# Shaping an antibody Fv against an S1 motif domain

Our target is the S1 motif domain of polyribonucleotide nucleotidyltransferase from *Thermus thermophilus*.

Target sequence: GEIYEGTVTRITPFGAFISLFPGTEGLLHISQIAPGRVERVEDHLKVGDVIKVKVHRIDERGKIDLIRP

Starting Fv, with each chain numbered sequentially: VH: QVQLVQSGAEVKKPGSSVKVSCKASGYTFTYYSINWVRQAPGQGLEWMGRIVPYYDEADYNGKFKGRVTITADKSTSTAYMELSSLRSEDTAVYYCAREKIGTYSLDYWGQGTLVTVSS VL: DIVMTQTPLSLPVTPGEPASISCRSSKSLVSSSGNSLLYWYLQKPGQSPQLLIYQASKRASGVPDRFSGSGSGTDFTLKISRVEAEDVGVYYCAQNLQVPMTFGGGTKVEIK

The predicted pose of the binder on its target:
């Protein structure tokens, strides 16, 4: 639930992977990238961007779901 | 191949509730929004709401005044639409449809579920 | 809510002839990316709706090239260059720029 500054490491059609700490990565789904209709993730984020995110949940396999604060 | 399979037809009394299921297969369920659209006999299409299963976030058509609840079960890849306080004018075929990422088109539709509300 | 106005309501056609359906929105459907978030669906008798055209002019997978969409902003057209018997049904335009998603009233295409 805490807010982190994370670095975009990879862009996909469904979202962006964000590094929170070395070895710790989560997915920010396209629906949370920006307000309104986001058509392409790469129009809004690029690899290397630093953004604020919040941990929404960690699933049973340890995958981290991110949201915007 | 993408499939959306809905629960069977229901007959309901006024004032009751109905919950229609929509089981998705052939794609990563959590990445795509599921929309609910209904069609009264002889009428056009009416959007009811949608859910982003990744976050369990739903948006609704305000026309329904909070009578509609849309949920998702990620473990079974199933979306649900519940309509409460049923009236005769809620008699309709209820469809679920997948929203394609980025284009916002409804590219795959379920077979429809007839809900009949009668006294 | 964005109102979608579709004309004509009914469109009897002779096979092999062209058909044209108009859709107008009460508000511009242009997204921040410059695309018009306008869609065409066909509902054949006894079937679920199926996607024909997305973002005003792009054909969905498997849709024959006799179907074409055009327009931007508020004024849109679906054309069928040569109507075939399998094209009968009700055609709906829809916007998905904003909540709630809204549909036009439908155009029933039938063989005369």
């Amino acid at each position: 639930g805490e807010i982190y500054e994370g670095t975009v490491t990879r862009i996909t059609p469904f979202g962006a992977f964000i590094s929170l700490f070395p070895g710790t990565e989560g997915l920010l789904h396209i629906s949370q990238i920006a307000p309104g209709r986001v058509e392409r993730v790469e129009d809004h984020l690029k690899v290397g961007d630093v953004i604020k995110v919040k941990v929404h949940r960690i699933d049973e396999r340890g995958k981290i779901d991110l949201i915007r604060p | 191949q993408v499939q959306l399979v809905q629960s069977g037809a229901e007959v309901k009394k006024p004032g009751s509730s109905v919950k229609v299921s929509c089981k998705a297969s052939g794609y990563t369920f959590t990445y795509y929004s599921i929309n609910w659209v209904r069609q009264a006999p002889g009428q056009g299409l009416e959007w009811m709401g949608r859910i982003v299963p990744y976050y369990d976030e739903a948006d609704y058509n305000g026309k329904f005044k909070g009578r509609v609840t849309i949920t998702a079960d990620k473990s079974t890849s199933t979306a649900y639409m519940e309509l409460s306080s049923l009236r005769s004018e809620d008699t309709a075929v209820y469809y679920c449809a997948r929203e394609k990422i980025g284009t916002y088109s409804l590219d795959y539709w379920g077979q429809g579920t007839l809900v009949t509300v009668s006294s | 809510d964005i109102v979608m106005t579709q004309t004509p309501l009914s469109l009897p056609v002779t096979p092999g002839e062209p058909a044209s359906i108009s859709c107008r929105s009460s508000k511009s459907l242009v997204s921040s990316s410059g695309n018009s978030l306008l869609y065409w669906y066909l509902q054949k008798p006894g079937q679920s709706p199926q996607l024909l055209i997305y973002q005003a002019s792009k054909r969905a997978s498997g849709v024959p090239d006799r179907f074409s969409g055009s327009g931007s902003g508020t004024d849109f057209t679906l054309k069928i260059s040569r109507v075939e018997a399998e094209d009968v049904g009700v055609y709906y335009c829809a916007q998905n720029l904003q909540v709630p998603m809204t549909f036009g009233g439908g155009t029933k295409v039938e063989i005369k």

Every structure and binding outcome here comes from computation, and none has been measured.

## CDR-H2 and CDR-L1

Step 1 is H:Y55L, in CDR-H2 (H: and L: mark the binder's heavy and light chains, and target residues have no prefix). For this swap, predicted binding to the target is about steady.

H:Tyr55 hydrogen-bonds to the backbone of His29 and Leu66 and rests against both, along with Gln32, His56 and Ile67. Leucine keeps only the packing with Gln32 and adds a backbone hydrogen bond to His56. Since so much contact goes at no clear cost, we can infer that the ring contributes less than it appears to. The starting design remains our template, the best design so far, on which each new step builds.

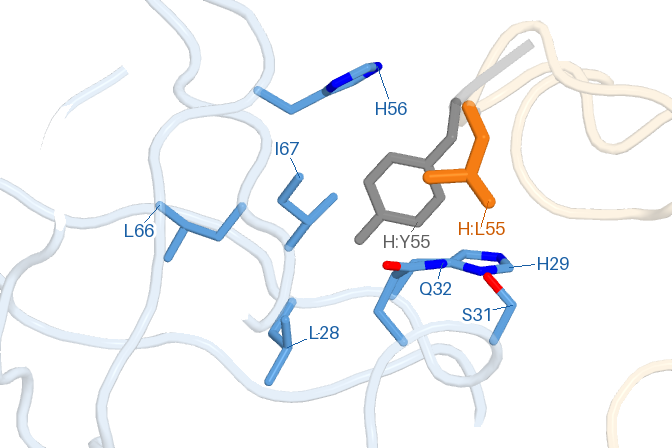
H:Y55L near His29, Gln32, His56 and Leu66, with the old side chain gray, the new one orange and target residues blue. Throughout, dashed lines are the polar contacts of just the one model drawn; the text counts only contacts that most of the models share.

Step 2 pairs H:Y31D in CDR-H1 with L:S33N in CDR-L1. This form of the binder is predicted to grip the target far less tightly.

In the template, H:Tyr31 lies against hydrophobic Phe14 and Leu27, while L:Ser33 hydrogen-bonds to Glu39. The variant yields no reliable bound structure, so we cannot inspect its contacts. A charged aspartate is plausibly a poor match for that greasy patch, but either swap could be responsible. We keep neither.

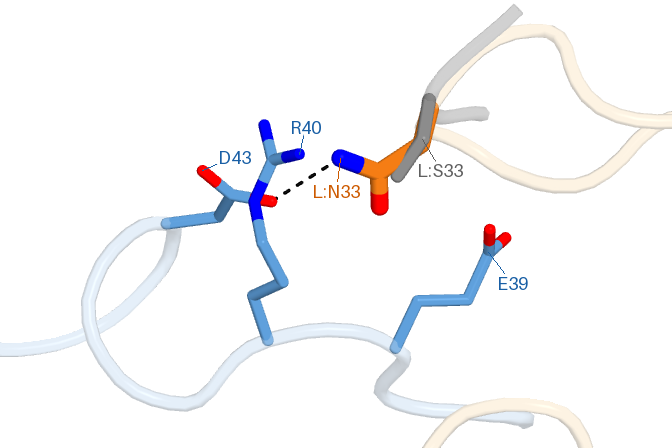
L:S33N beside Glu39, Arg40 and Asp43.

Step 3 combines L:S33F with L:L97G in CDR-L3. In the prediction, the pair seems to hurt binding.

Phenylalanine spreads across Arg37, Val38 and Glu39, but it lacks the hydroxyl that serine offers Glu39. Nearby L:Ser31 also loses its hydrogen bond to that glutamate. Glycine gives up leucine's faint contact with Arg37, which gains a salt bridge to H:Glu99. The lost hydrogen bonds may outweigh the gains, or glycine may loosen its loop. The template stands.

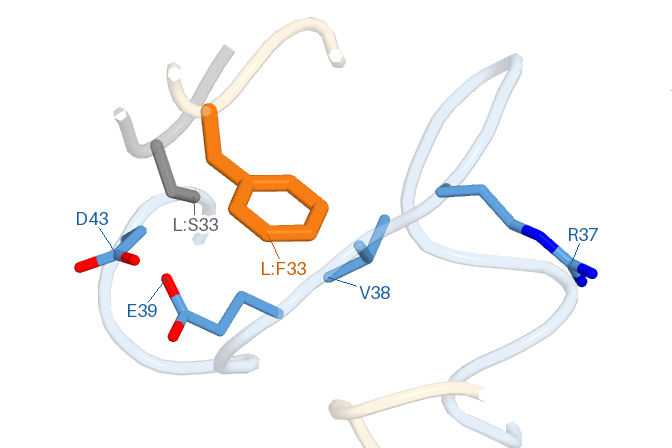
L:S33F with Arg37, Val38 and Glu39.

Step 4 makes H:Y31T, H:Y54K, H:E57Y and L:N35Y together. They leave the Fv a much weaker predicted binder.

With no trustworthy pose, we can only consider what is taken away. H:Tyr31 covers Phe14 and Leu27, H:Tyr54 meets Leu27, His29 and Asp65, H:Glu57 grazes Gln32, and L:Asn35 hydrogen-bonds to Glu39. Disturbing hydrophobic and polar contacts at once may be too much, though we cannot blame any one swap. All are dropped.

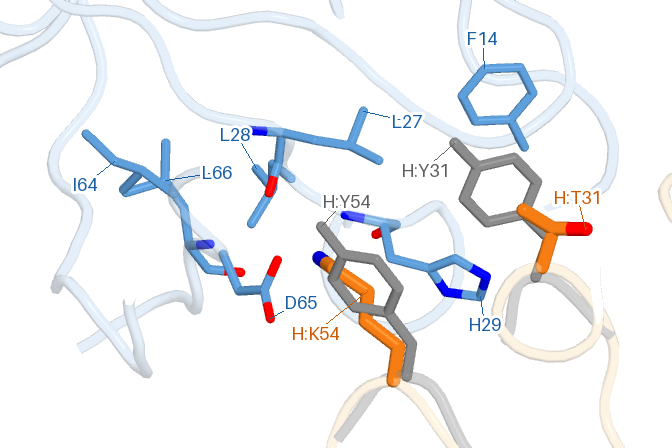
H:Y54K and H:Y31T, laid onto the earlier design's pose, near Phe14, Leu27, His29 and Asp65.

## The heavy-chain loops

Step 5 brings H:Y54M and H:E57L into CDR-H2. This variant's predicted affinity for the target is higher than the template's.

Methionine keeps tyrosine's packing with His29 and Asp65, but loses Leu27 and the hydrogen bond to Asp65. H:Leu57 only brushes Gln32, as the glutamate does, so the contacts do not explain the gain. Perhaps flexible methionine fits more easily, or removing a charge makes the interface edge cheaper to shield from water. Both swaps enter the template.

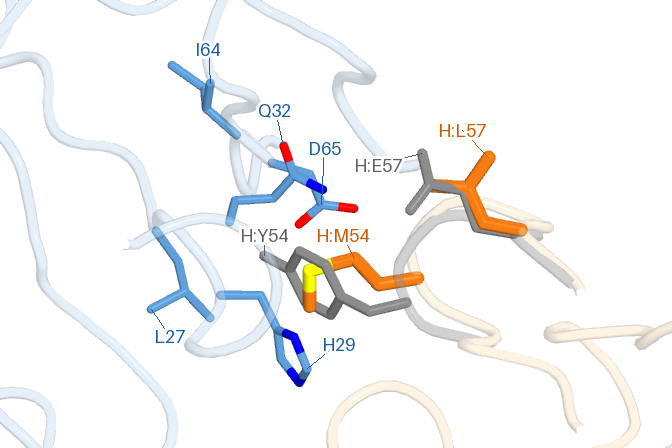
H:Y54M and H:E57L with Leu27, His29, Gln32 and Asp65.

Step 6 moves to CDR-H3. For H:G102L, computed binding to the target is lower.

Glycine sits just within reach of Ile30, Val38 and Glu39. Leucine presses against Pro13, Ile30 and Glu39, while H:Tyr104 loses its own packing with Glu39. The extra bulk may crowd a region that is already well fitted, and it puts a hydrocarbon beside a charged group. We keep the glycine.

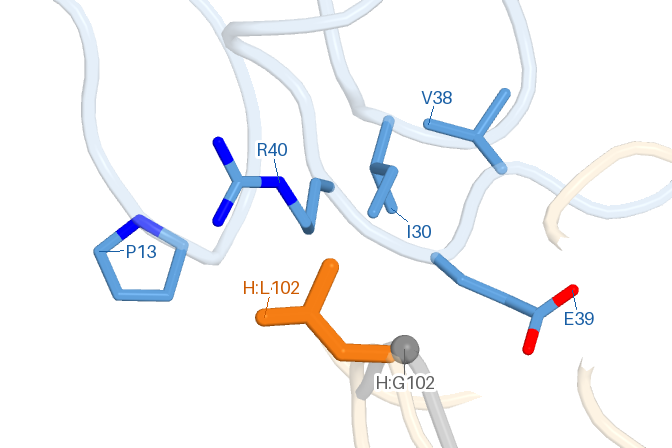
H:G102L among Pro13, Ile30, Val38 and Glu39.

Step 7 tries H:S33A in CDR-H1 with H:Y55I. This form is expected to grip the target about as tightly as the template.

Neither H:Ser33 nor the alanine makes lasting contact. Isoleucine gives up tyrosine's hydrogen bonds, lies against His29, Gln32 and Asp65, and bonds through its backbone to Arg57. Meanwhile H:Met54 moves from Asp65 toward Phe14 and Leu27, and H:Tyr31 loses Leu27 and its backbone bond to His29. Gains and losses appear to cancel, and the template is unchanged.

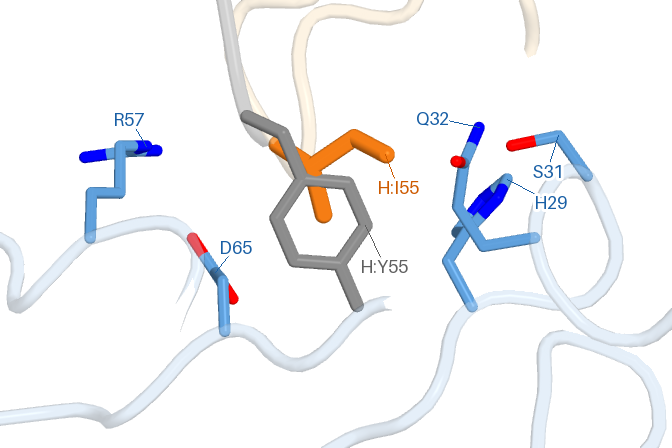
H:Y55I near His29, Gln32, Arg57 and Asp65, with the old binder laid onto the new pose.

Step 8 repeats H:S33A and H:Y55I and adds H:Y32P and H:I34V. As modelled, this set seems to help binding.

None of the swapped CDR-H1 positions touches the target steadily, before or after. H:Ile55 trades tyrosine's broad contacts for packing with Gln32 and His56 and a backbone bond to His56. H:Val52 picks up His29, and H:Met54 gains Leu27 and a backbone bond to Arg57.

Comparison with step 7 points to the added proline and valine, at least in this combination. Proline restricts the backbone, so a better-shaped loop is a reasonable guess, but we cannot separate its effect from valine's. All four swaps go into the template.

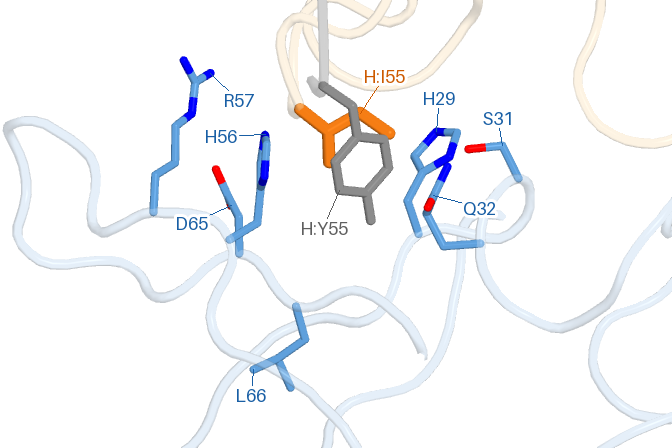
H:Y55I with His29, Gln32, His56 and Arg57.

## The loops facing Glu39, His29 and His56

Step 9 couples H:D56N in CDR-H2 with L:S33D. The pair leaves us with a far weaker binder, by prediction.

H:Asp56 and its replacement both merely skim the target. L:Asp33 finds hydrogen bonds to His44 and the backbone of Glu39, but it replaces a neutral hydroxyl with a negative charge close to Glu39 and Asp43. Repulsion is the likeliest reading, although the heavy-chain packing also shifts and neither swap is tested alone. We discard both.

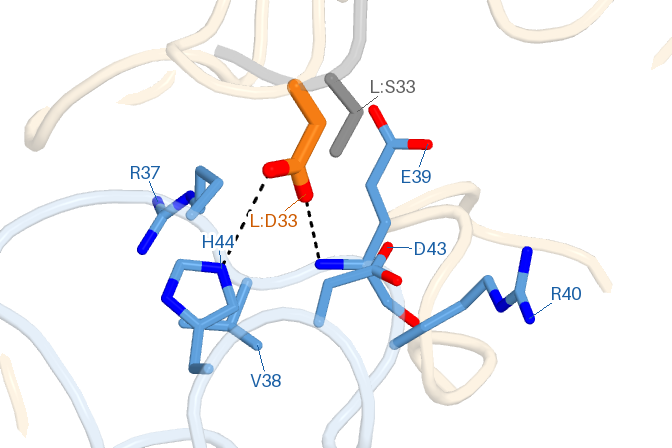
L:S33D beside Glu39, Asp43 and His44.

Step 10 is H:V52H, in CDR-H2. Against the template, its computed affinity is lower.

Valine rests on His29, and the larger, more polar histidine reaches the target's Ser31 as well. Its neighbors gain some packing, but H:Tyr31 loses Leu27 and its backbone bond to His29, and H:Met54 loses its backbone bond to Arg57. Histidine may be pushing the loops out of their preferred seating. Valine stays.

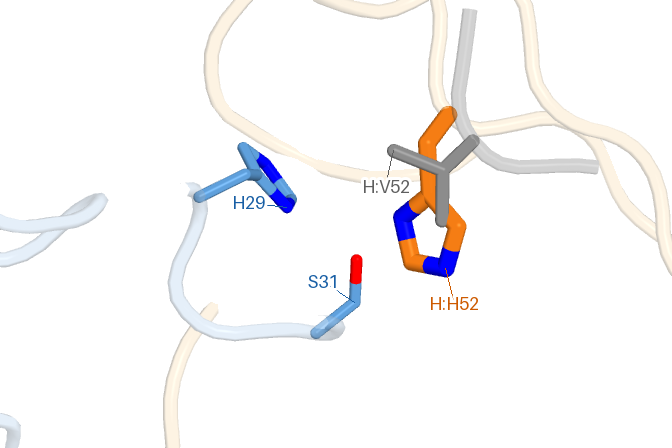
H:V52H next to the target's His29 and Ser31.

Step 11 makes H:I55Y and H:D56G. For this pair, predicted binding is much lower.

The restored tyrosine reaches well beyond isoleucine, hydrogen-bonding to the backbone of Leu27, His29 and Leu66. H:Met54, however, loses its packing with Leu27 and His29. H:Gly56, like the aspartate, hardly meets Arg57. The ring may displace methionine, or glycine may remove a useful charge or make the loop too mobile. Replacing this tyrosine makes little difference in steps 1 and 7, so we should hesitate to blame it alone. The template holds.

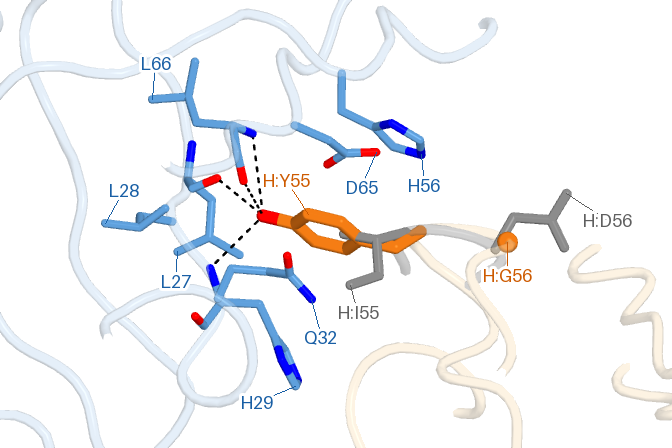
H:I55Y and H:D56G near Leu27, His29, His56 and Leu66.

Step 12 tries L:S32M in CDR-L1 and L:Q98E in CDR-L3. The modelled grip of this form is about as tight as the template's.

Both original residues sit at the fringe of Arg37. Methionine makes no persistent contact, and glutamate stays marginal, with no salt bridge despite its complementary charge. These side chains are probably too peripheral to matter much, and neither is carried forward.

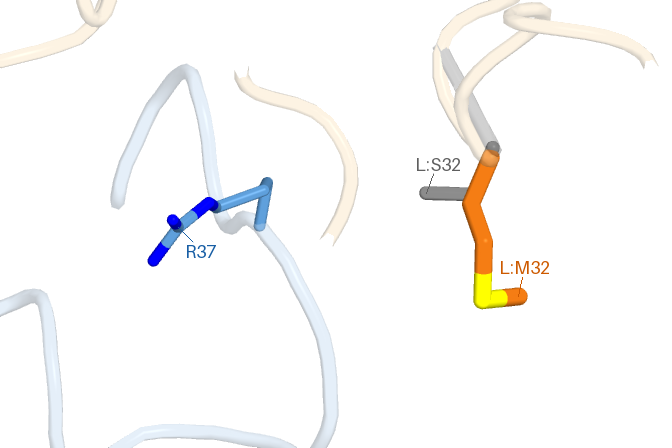
L:S32M near Arg37.

Step 13 is H:I55Q alone. It seems to matter little for predicted binding.

Glutamine keeps the contact with Gln32 and the backbone bond to His56. It exchanges packing on His56 for His29 and Asp65, and adds a hydrogen bond to the target's Ser31. An amide must give up bonds to water to make such contacts, which may be why they bring no clear gain. We stay with isoleucine.

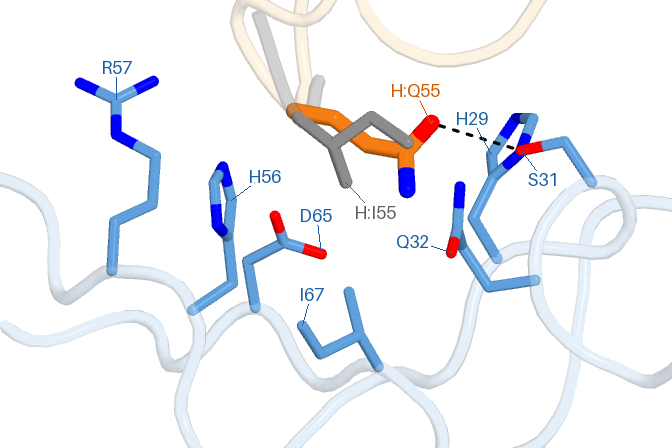
H:I55Q with the target's His29, Ser31, Gln32 and Asp65.

Step 14 is H:I55G. It leaves the Fv a stronger predicted binder.

Isoleucine's packing disappears, but the backbone keeps its hydrogen bond to His56 and gains one to Asp65. H:Leu57 settles against Gln32, and framework residue H:Lys74 no longer sits near the like charge of Arg57. H:Met54 does lose its backbone bond to Arg57.

Tyrosine, leucine, isoleucine and glutamine have shown little to choose between them in the simpler comparisons. Glycine may let the backbone approach or turn in a way that they all hinder. It joins the template.

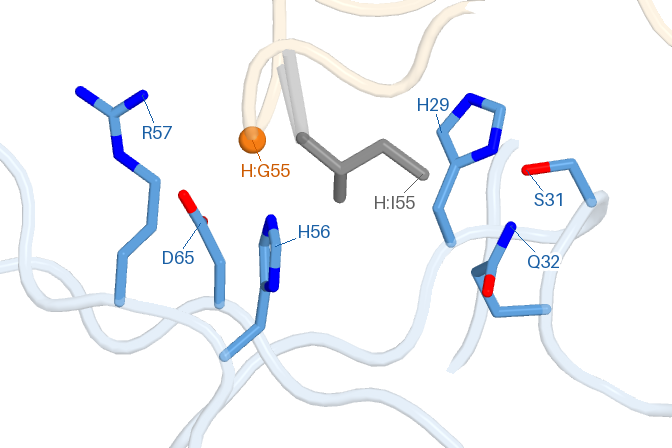
H:I55G near Gln32, His56, Arg57 and Asp65.

Step 15 combines H:L57F, H:Y104F, L:S33F and L:N35E. The variant's expected affinity is far below the template's.

No dependable pose emerges, so we reason from the old contacts. H:Leu57 lies against Gln32 and His56, H:Tyr104 hydrogen-bonds to the backbone of Val38, and L:Ser33 and L:Asn35 bond to Glu39. The swaps remove those side-chain donors and introduce an acid where it could repel Glu39. Any of them could contribute, and none is kept.

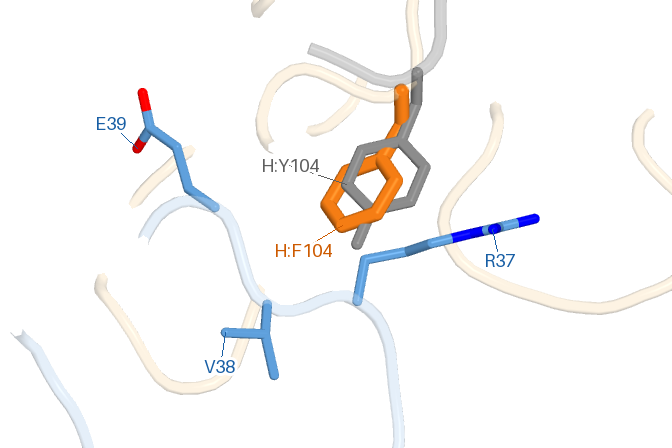
H:Y104F beside Arg37, Val38 and Glu39.

## The whole interface

The best design is the template from step 14, predicted to bind far better than the start. It carries H:Y32P, H:S33A, H:I34V, H:Y54M, H:Y55G and H:E57L.

Its sequence: VH: QVQLVQSGAEVKKPGSSVKVSCKASGYTFTYPAVNWVRQAPGQGLEWMGRIVPMGDLADYNGKFKGRVTITADKSTSTAYMELSSLRSEDTAVYYCAREKIGTYSLDYWGQGTLVTVSS VL: DIVMTQTPLSLPVTPGEPASISCRSSKSLVSSSGNSLLYWYLQKPGQSPQLLIYQASKRASGVPDRFSGSGSGTDFTLKISRVEAEDVGVYYCAQNLQVPMTFGGGTKVEIK

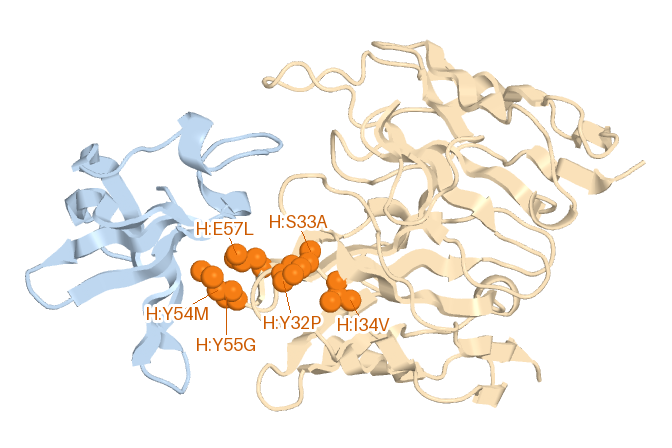
The final complex, with the target pale blue, the binder pale orange and side chains that differ from the start as orange spheres.

So what does this target want? Around Phe14, Leu27, His29 and Ile30, the predictions favor largely hydrophobic cover: aromatic H:Tyr31, compact H:Val52, flexible H:Met54 and aliphatic H:Ile101. Behind them, they favor the proline-containing CDR-H1, whose benefit appears indirect.

Near His56 and Asp65, they favor H:Gly55 bonding through its backbone, with H:Leu57 packed alongside. The final model also has salt bridges from H:Asp56 to Arg57 and from H:Lys74 to Asp59, though no step isolates their value.

Along Arg37 to Glu39, they favor the original partners. H:Tyr104 supplies a ring and a hydroxyl, L:Leu37 and L:Asn96 hold Arg37, and the small, neutral donors L:Ser31, L:Ser33 and L:Asn35 surround Glu39.

The predictions argue against added bulk in place of H:Val52 or H:Gly102. Less directly, through combined swaps, they argue against removing the H:Tyr31 ring or facing Glu39 with acids or large rings from CDR-L1. Against this target, a side chain that touches more often brings no predicted gain, so check what each swap costs its neighbors.